User: What is the target, and where does the binder sit?

Expert: It is an RNA-binding protein from an unclassified Planctomycetota bacterium, possibly just one domain. The binder, a nanobody, sits on a mostly helical site. Every structure and effect on binding described here comes from computation rather than experiment.

User: The target sequence is MVADGMPRSISTLRDAVASFMEISGLSRQSLQDQVSRVWCELVGEDTAKNTRVSRTIRRGVLRVEVNSPTLLAELDGFRKADILHGLQERIKRKHIEGIRFKLGTGF

The starting nanobody is EVQLVESGGGLVQAGGSLRLSCAASGFTIENSYPTWYRQAPGKEREWVAAILSGGTTNYADSVKGRFTISRDNSKNTVYLQMNSLKPEDTAVYYCNVRKLRRGKPGEDYWGQGTQVTVSS

Numbering is sequential along each chain, not an antibody scheme. Each round substitutes residues in the incumbent, the best binder so far, and is compared with it.

Binder Ala50 in CDR2 rests on target Pro69, and Asn96 in CDR3 grazes target Thr70. Could Ala50 to Glu with Asn96 to Gly weaken the interaction?

Expert: Yes, it is predicted to weaken greatly, with no reliable pose. A charged side chain may fit poorly against the proline ring, though either substitution could be responsible.

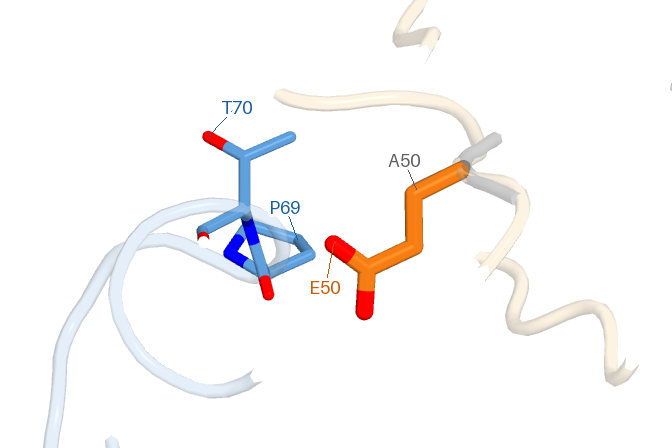
Ala50 to Glu overlaid on the earlier pose near target Pro69 and Thr70, with the old side chain gray, the new orange and target residues blue. Dashes in these pictures mark polar contacts in a single prediction; the text counts only contacts that most of the models share.

User: Tyr33 in CDR1 contacts target Thr70 and Ala73. Arg98 in CDR3 lies against target Thr70 and Leu71 and forms a salt bridge with Glu74. Is Tyr33 to His with Arg98 to Trp expected to increase affinity?

Expert: No; a large decrease is expected, and no convincing complex forms. Tryptophan cannot supply the salt bridge and histidine offers less packing surface, so both may contribute.

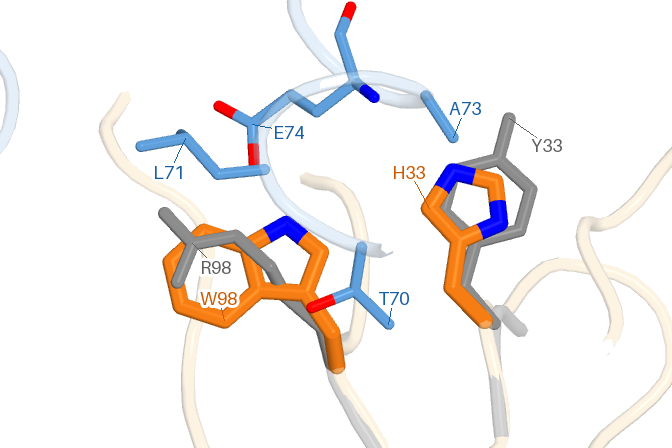
Tyr33 to His and Arg98 to Trp, overlaid near target Thr70, Ala73 and Glu74.

User: In CDR3, Leu100 touches target Glu74 and Phe78, while Gly103 has no stable contact. Would you keep or drop Leu100 to Pro with Gly103 to Ser?

Expert: Keep it; predicted binding improves greatly, and both carry forward. Pro100 retains leucine's partners, and Ser103 brushes target Arg79 and Asp82. Binder Thr35 gains a hydrogen bond to target Thr70, and binder Arg102 a backbone one to target Arg79. Either substitution may steady the loop by restricting its backbone.

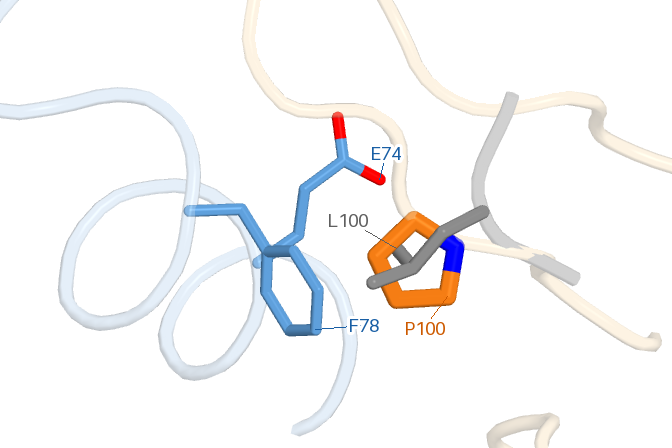
Leu100 to Pro beside target Glu74 and Phe78.

User: Besides that bond, Arg102 leans on target Phe78; Asp108, also in CDR3, has no lasting contact. Could Arg102 to Val with Asp108 to Ser weaken the interaction?

Expert: Unlikely; it is predicted to strengthen, making this the incumbent. Val102 keeps the backbone bond but loses the packing, and Ser108 finds no steady partner, so the contacts don't explain the gain.

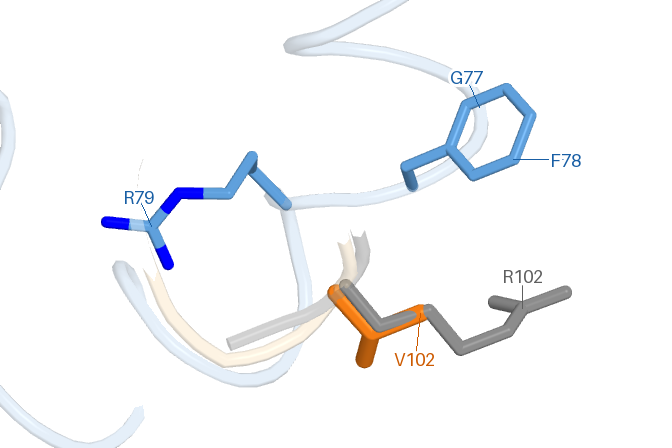
Arg102 to Val beside target Gly77, Phe78 and Arg79.

User: Asn58 in CDR2 touches target Pro69, and Val102 bonds to target Arg79. Is Asn58 to Glu with Val102 to Arg expected to increase affinity?

Expert: No; little change is expected, so the incumbent stays. Arg102 regains target Phe78 while Glu58 leaves target Pro69, and the effects may cancel.

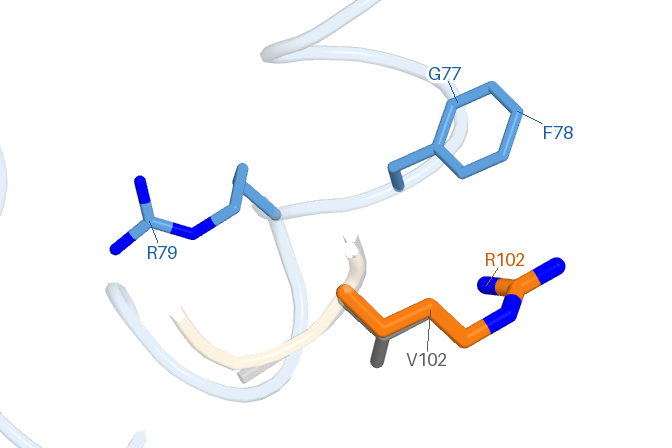
Val102 to Arg beside target Gly77, Phe78 and Arg79.

User: Leu52 in CDR2 covers target Pro69 and Thr70. Would you keep or drop Leu52 to Ile with the same Val102 to Arg?

Expert: Keep it; modelled binding improves, and both join the incumbent. Ile52 also reaches target Ala73 and Arg102 recovers target Phe78, although binder Tyr37 loses a hydrogen bond to target Ser68. Isoleucine's branching near the backbone may suit this helix, but its effect isn't isolated.

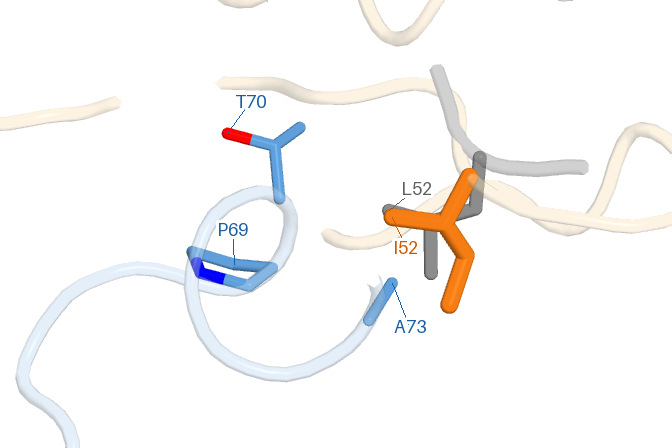
Leu52 to Ile beside target Pro69, Thr70 and Ala73.

User: Tyr33 now spans target Thr70, Ala73 and Phe78, and Pro100 meets target Glu74 and Phe78. Could Tyr33 to Leu with Pro100 to Ile weaken the interaction?

Expert: Yes, weaker binding is predicted. Ile100 keeps proline's partners, but Leu33 reaches only target Thr70. Binder Arg98 gains a hydrogen bond to that threonine, while binder Thr35 and Arg102 lose their hydrogen bonds and Asn58 its packing. Leucine probably cannot cover what the aromatic ring does, and the loop may loosen.

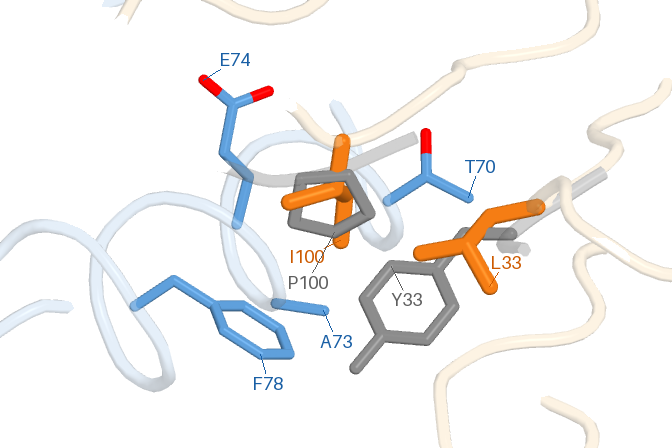
Tyr33 to Leu and Pro100 to Ile beside target Thr70, Ala73, Glu74 and Phe78.

User: Ala50 and Ile52 share target Pro69, with Ile52 extending to target Thr70 and Ala73. Is Ala50 to Gly with Ile52 to Leu expected to increase affinity?

Expert: No; a steep decrease is expected, with no dependable pose. Earlier designs dock with Leu52, which casts suspicion on losing alanine's methyl group.

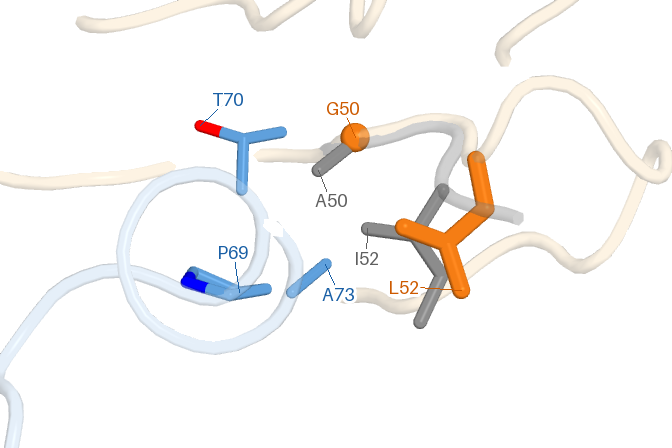
Ala50 to Gly and Ile52 to Leu, overlaid near target Pro69, Thr70 and Ala73.

User: Arg98 pairs with target Glu74, and Lys104 in CDR3 skims target Arg79. Would you keep or drop Arg98 to Asp with Lys104 to Arg?

Expert: Drop it; predicted binding suffers badly, and the binder's placement becomes uncertain. Aspartate probably repels the glutamate that arginine attracts, though Arg104 may also hurt.

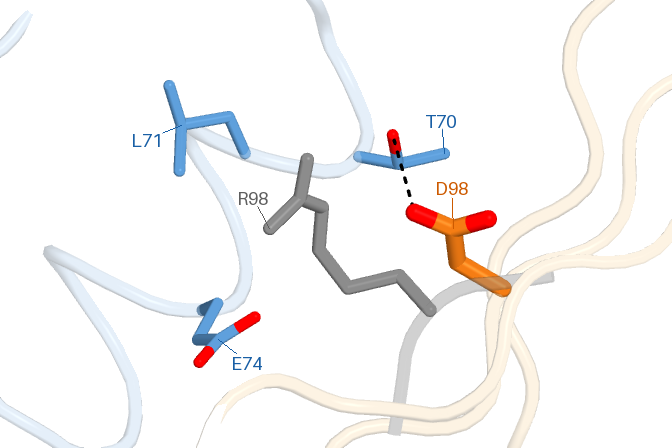
Arg98 to Asp beside target Thr70, Leu71 and Glu74.

User: Ile52 sits on target Pro69, Thr70 and Ala73, and Pro100 on target Glu74 and Phe78. Could Ile52 to Leu with Pro100 to Leu weaken the interaction?

Expert: Yes, the computed loss is large. Leu100 keeps both partners and binder Tyr37 regains its bond, but Leu52 misses target Ala73. Binder Tyr33 loses target Ala73 and Phe78, and binder Asn58 loses target Pro69. The isoleucine and proline may together help seat their neighbours.

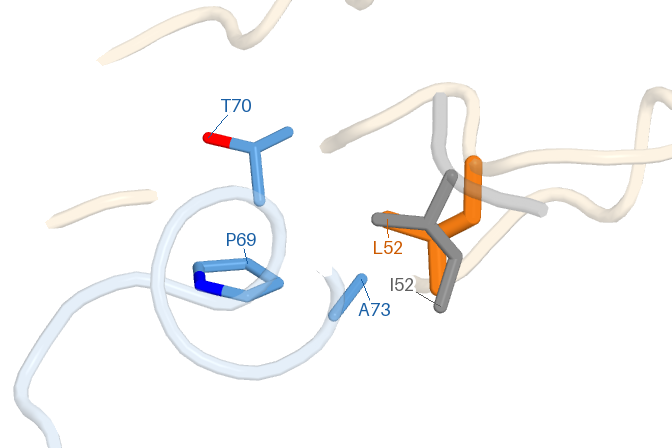
Ile52 to Leu beside target Pro69, Thr70 and Ala73.

User: In CDR3, Arg101 grazes target Phe78 and Arg79, and Gly106 makes a backbone hydrogen bond to target Glu74. Is Arg101 to Ser with Gly106 to Phe expected to increase affinity?

Expert: No; a sharp decrease is expected, without a credible pose. Phenylalanine may crowd the site or distort the bonding backbone; serine's share is unknown.

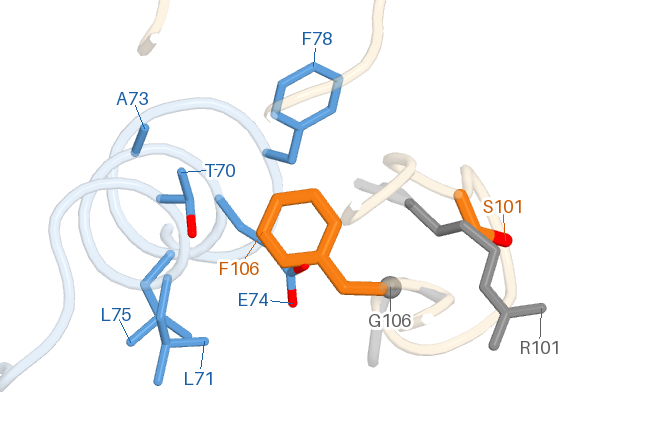
Arg101 to Ser and Gly106 to Phe, overlaid near target Leu71, Glu74 and Phe78.

User: Ala50 touches target Pro69, while Arg102 engages target Phe78 and Arg79. Would you keep or drop Ala50 to Gly with Arg102 to Tyr?

Expert: Drop it; modelled binding suffers severely, and no clear pose emerges. Both Gly50 variants fare this way, suggesting the methyl matters, though neither isolates it.

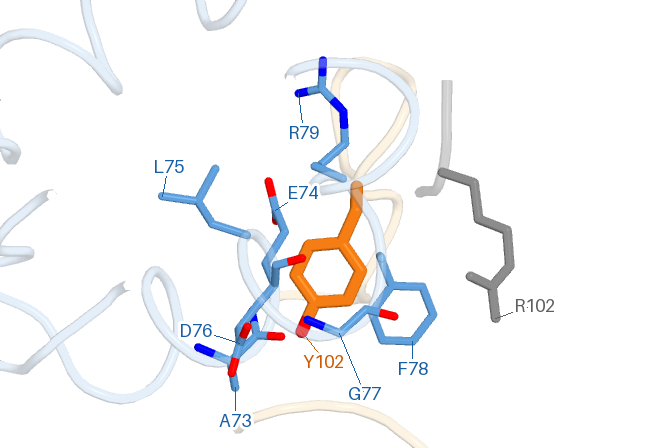
Arg102 to Tyr, overlaid near target Gly77, Phe78 and Arg79.

User: Arg98 and Pro100 both contact target Glu74. Could Arg98 to Trp with Pro100 to Ile weaken the interaction?

Expert: Yes, it is predicted to weaken drastically, leaving the pose unresolved. The earlier Ile100 variant still docks, so bulky, uncharged Trp98 is the likelier cause.

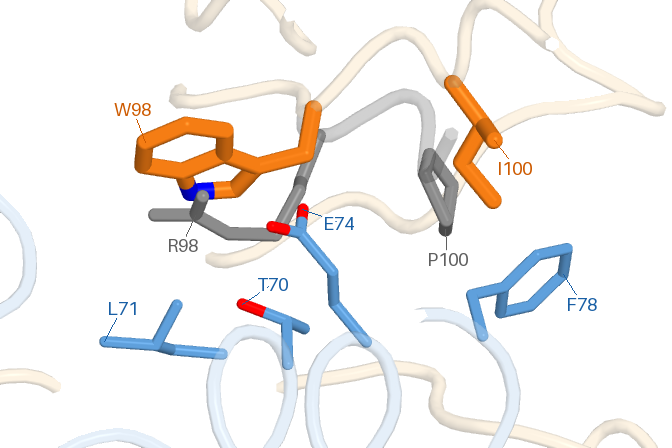
Arg98 to Trp and Pro100 to Ile, overlaid near target Thr70, Glu74 and Phe78.

User: Arg98 bridges to target Glu74, and Ser103 lightly meets target Arg79 and Asp82. Is Arg98 to Trp with Ser103 to Gly expected to increase affinity?

Expert: No; a large decrease is expected, with no trustworthy pose. The starting design docks with Gly103, which again points to the tryptophan.

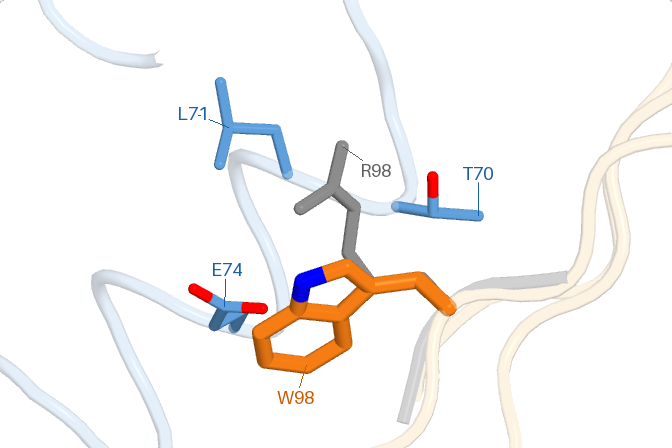
Arg98 to Trp, overlaid near target Thr70, Leu71 and Glu74.

User: Arg98 contacts target Thr70, Leu71 and Glu74, whereas Arg101 only skims target Phe78 and Arg79. Would you keep or drop Arg98 to Lys with Arg101 to His?

Expert: Drop it; predicted binding suffers. Both positions keep their contacts, salt bridge included, so these don't explain the loss. Arginine's flat guanidinium group may hold the glutamate better, or His101 may be the cost.

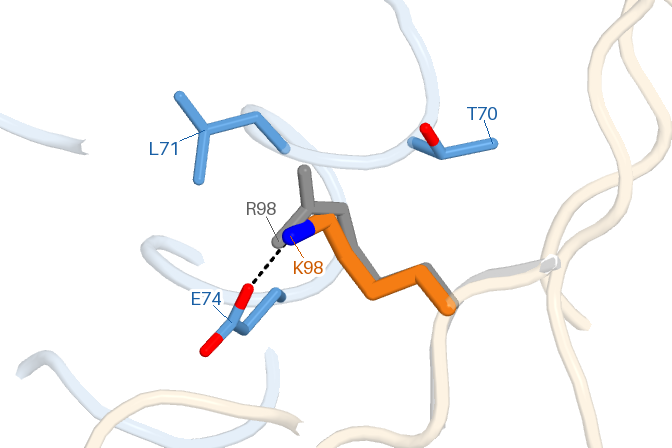
Arg98 to Lys beside target Thr70, Leu71 and Glu74.

User: Ile52 covers target Pro69, Thr70 and Ala73, and Lys99 in CDR3 brushes target Glu74. Could Ile52 to His with Lys99 to Tyr weaken the interaction?

Expert: Yes, much weaker binding is predicted, with no settled pose. A polar ring may suit that largely nonpolar patch poorly, and removing a positive charge near the glutamate could add to the loss.

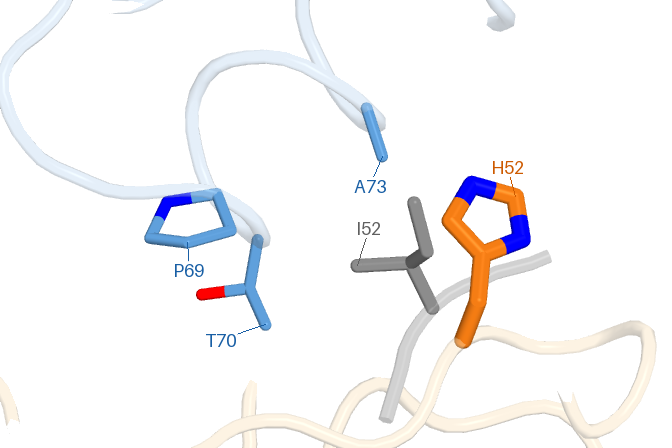
Ile52 to His, overlaid near target Pro69, Thr70 and Ala73.

User: In CDR3, Lys104 grazes target Arg79, and Pro105 grazes target Val43, Glu74 and Arg79. Is Lys104 to Arg with Pro105 to Leu expected to increase affinity?

Expert: No; a major decrease is expected, and docking becomes uncertain. Such faint contacts hardly explain it. Proline may shape the loop, but Arg104 remains suspect, since both variants carrying it fare badly.

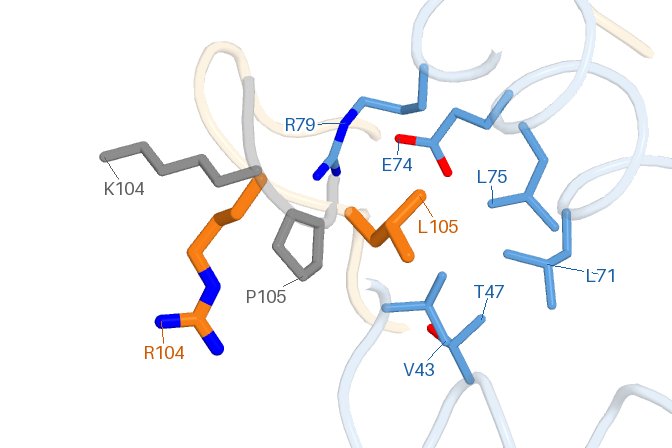
Lys104 to Arg and Pro105 to Leu beside target Val43, Glu74 and Arg79.

User: Pro100 lies against target Glu74 and Phe78, and Gly106 bonds to that glutamate. Would you keep or drop Pro100 to Arg with Gly106 to Arg?

Expert: Drop it; computed binding suffers heavily, with no reliable placement. Extra positive charge apparently cannot replace the loop geometry that proline and glycine allow.

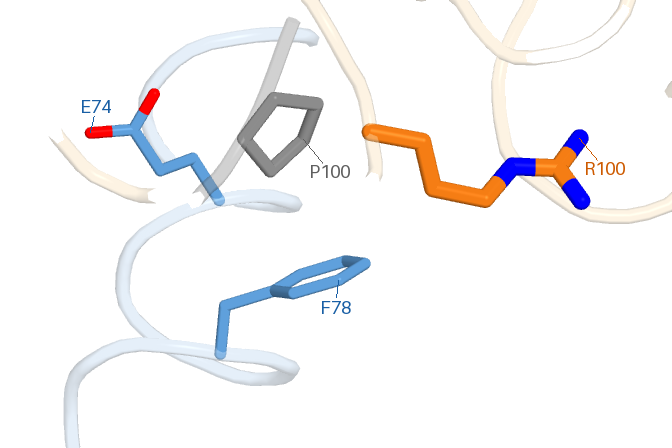
Pro100 to Arg, overlaid near target Glu74 and Phe78.

User: Which design is best overall?

Expert: The incumbent from round six: EVQLVESGGGLVQAGGSLRLSCAASGFTIENSYPTWYRQAPGKEREWVAAIISGGTTNYADSVKGRFTISRDNSKNTVYLQMNSLKPEDTAVYYCNVRKPRRSKPGESYWGQGTQVTVSS

It carries Leu52 to Ile, Leu100 to Pro, Gly103 to Ser and Asp108 to Ser, with Arg102 restored. Its interface is confidently modelled, and its predicted binding is far better than the starting design's.

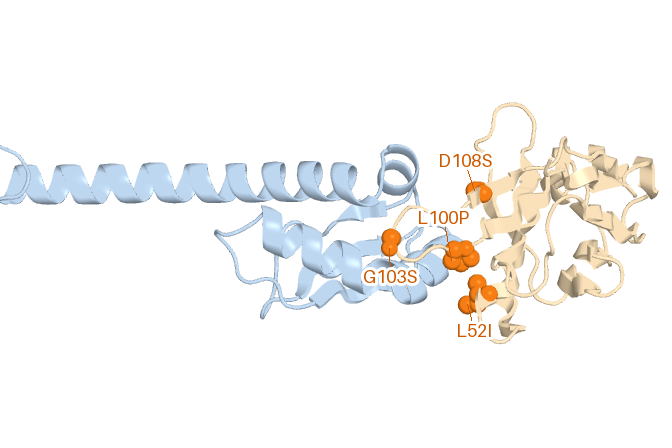
The final complex, with the target pale blue, the binder pale orange and side chains differing from the start as orange spheres.

User: What does this target want from a binder?

Expert: Around target Pro69, Thr70 and Ala73, the predictions favor close packing from the binder's small Ala50, branched Ile52, aromatic Tyr33 and Asn58, plus a hydrogen bond from Thr35. Framework Trp47 adds a broad ring against target Pro69 and Leu103.

At target Glu74, they favor a salt bridge from binder Arg98 and a backbone bond from Gly106. Target Phe78 is covered by binder Tyr33, rigid Pro100 and long Arg102, which also makes a backbone bond to target Arg79.

They disfavor variants that remove arginine from binder position 98, put glycine or glutamate at 50 or histidine at 52, shrink Tyr33, or replace Pro100, Pro105 or Gly106. Because the substitutions come in pairs, each single-position preference remains an inference.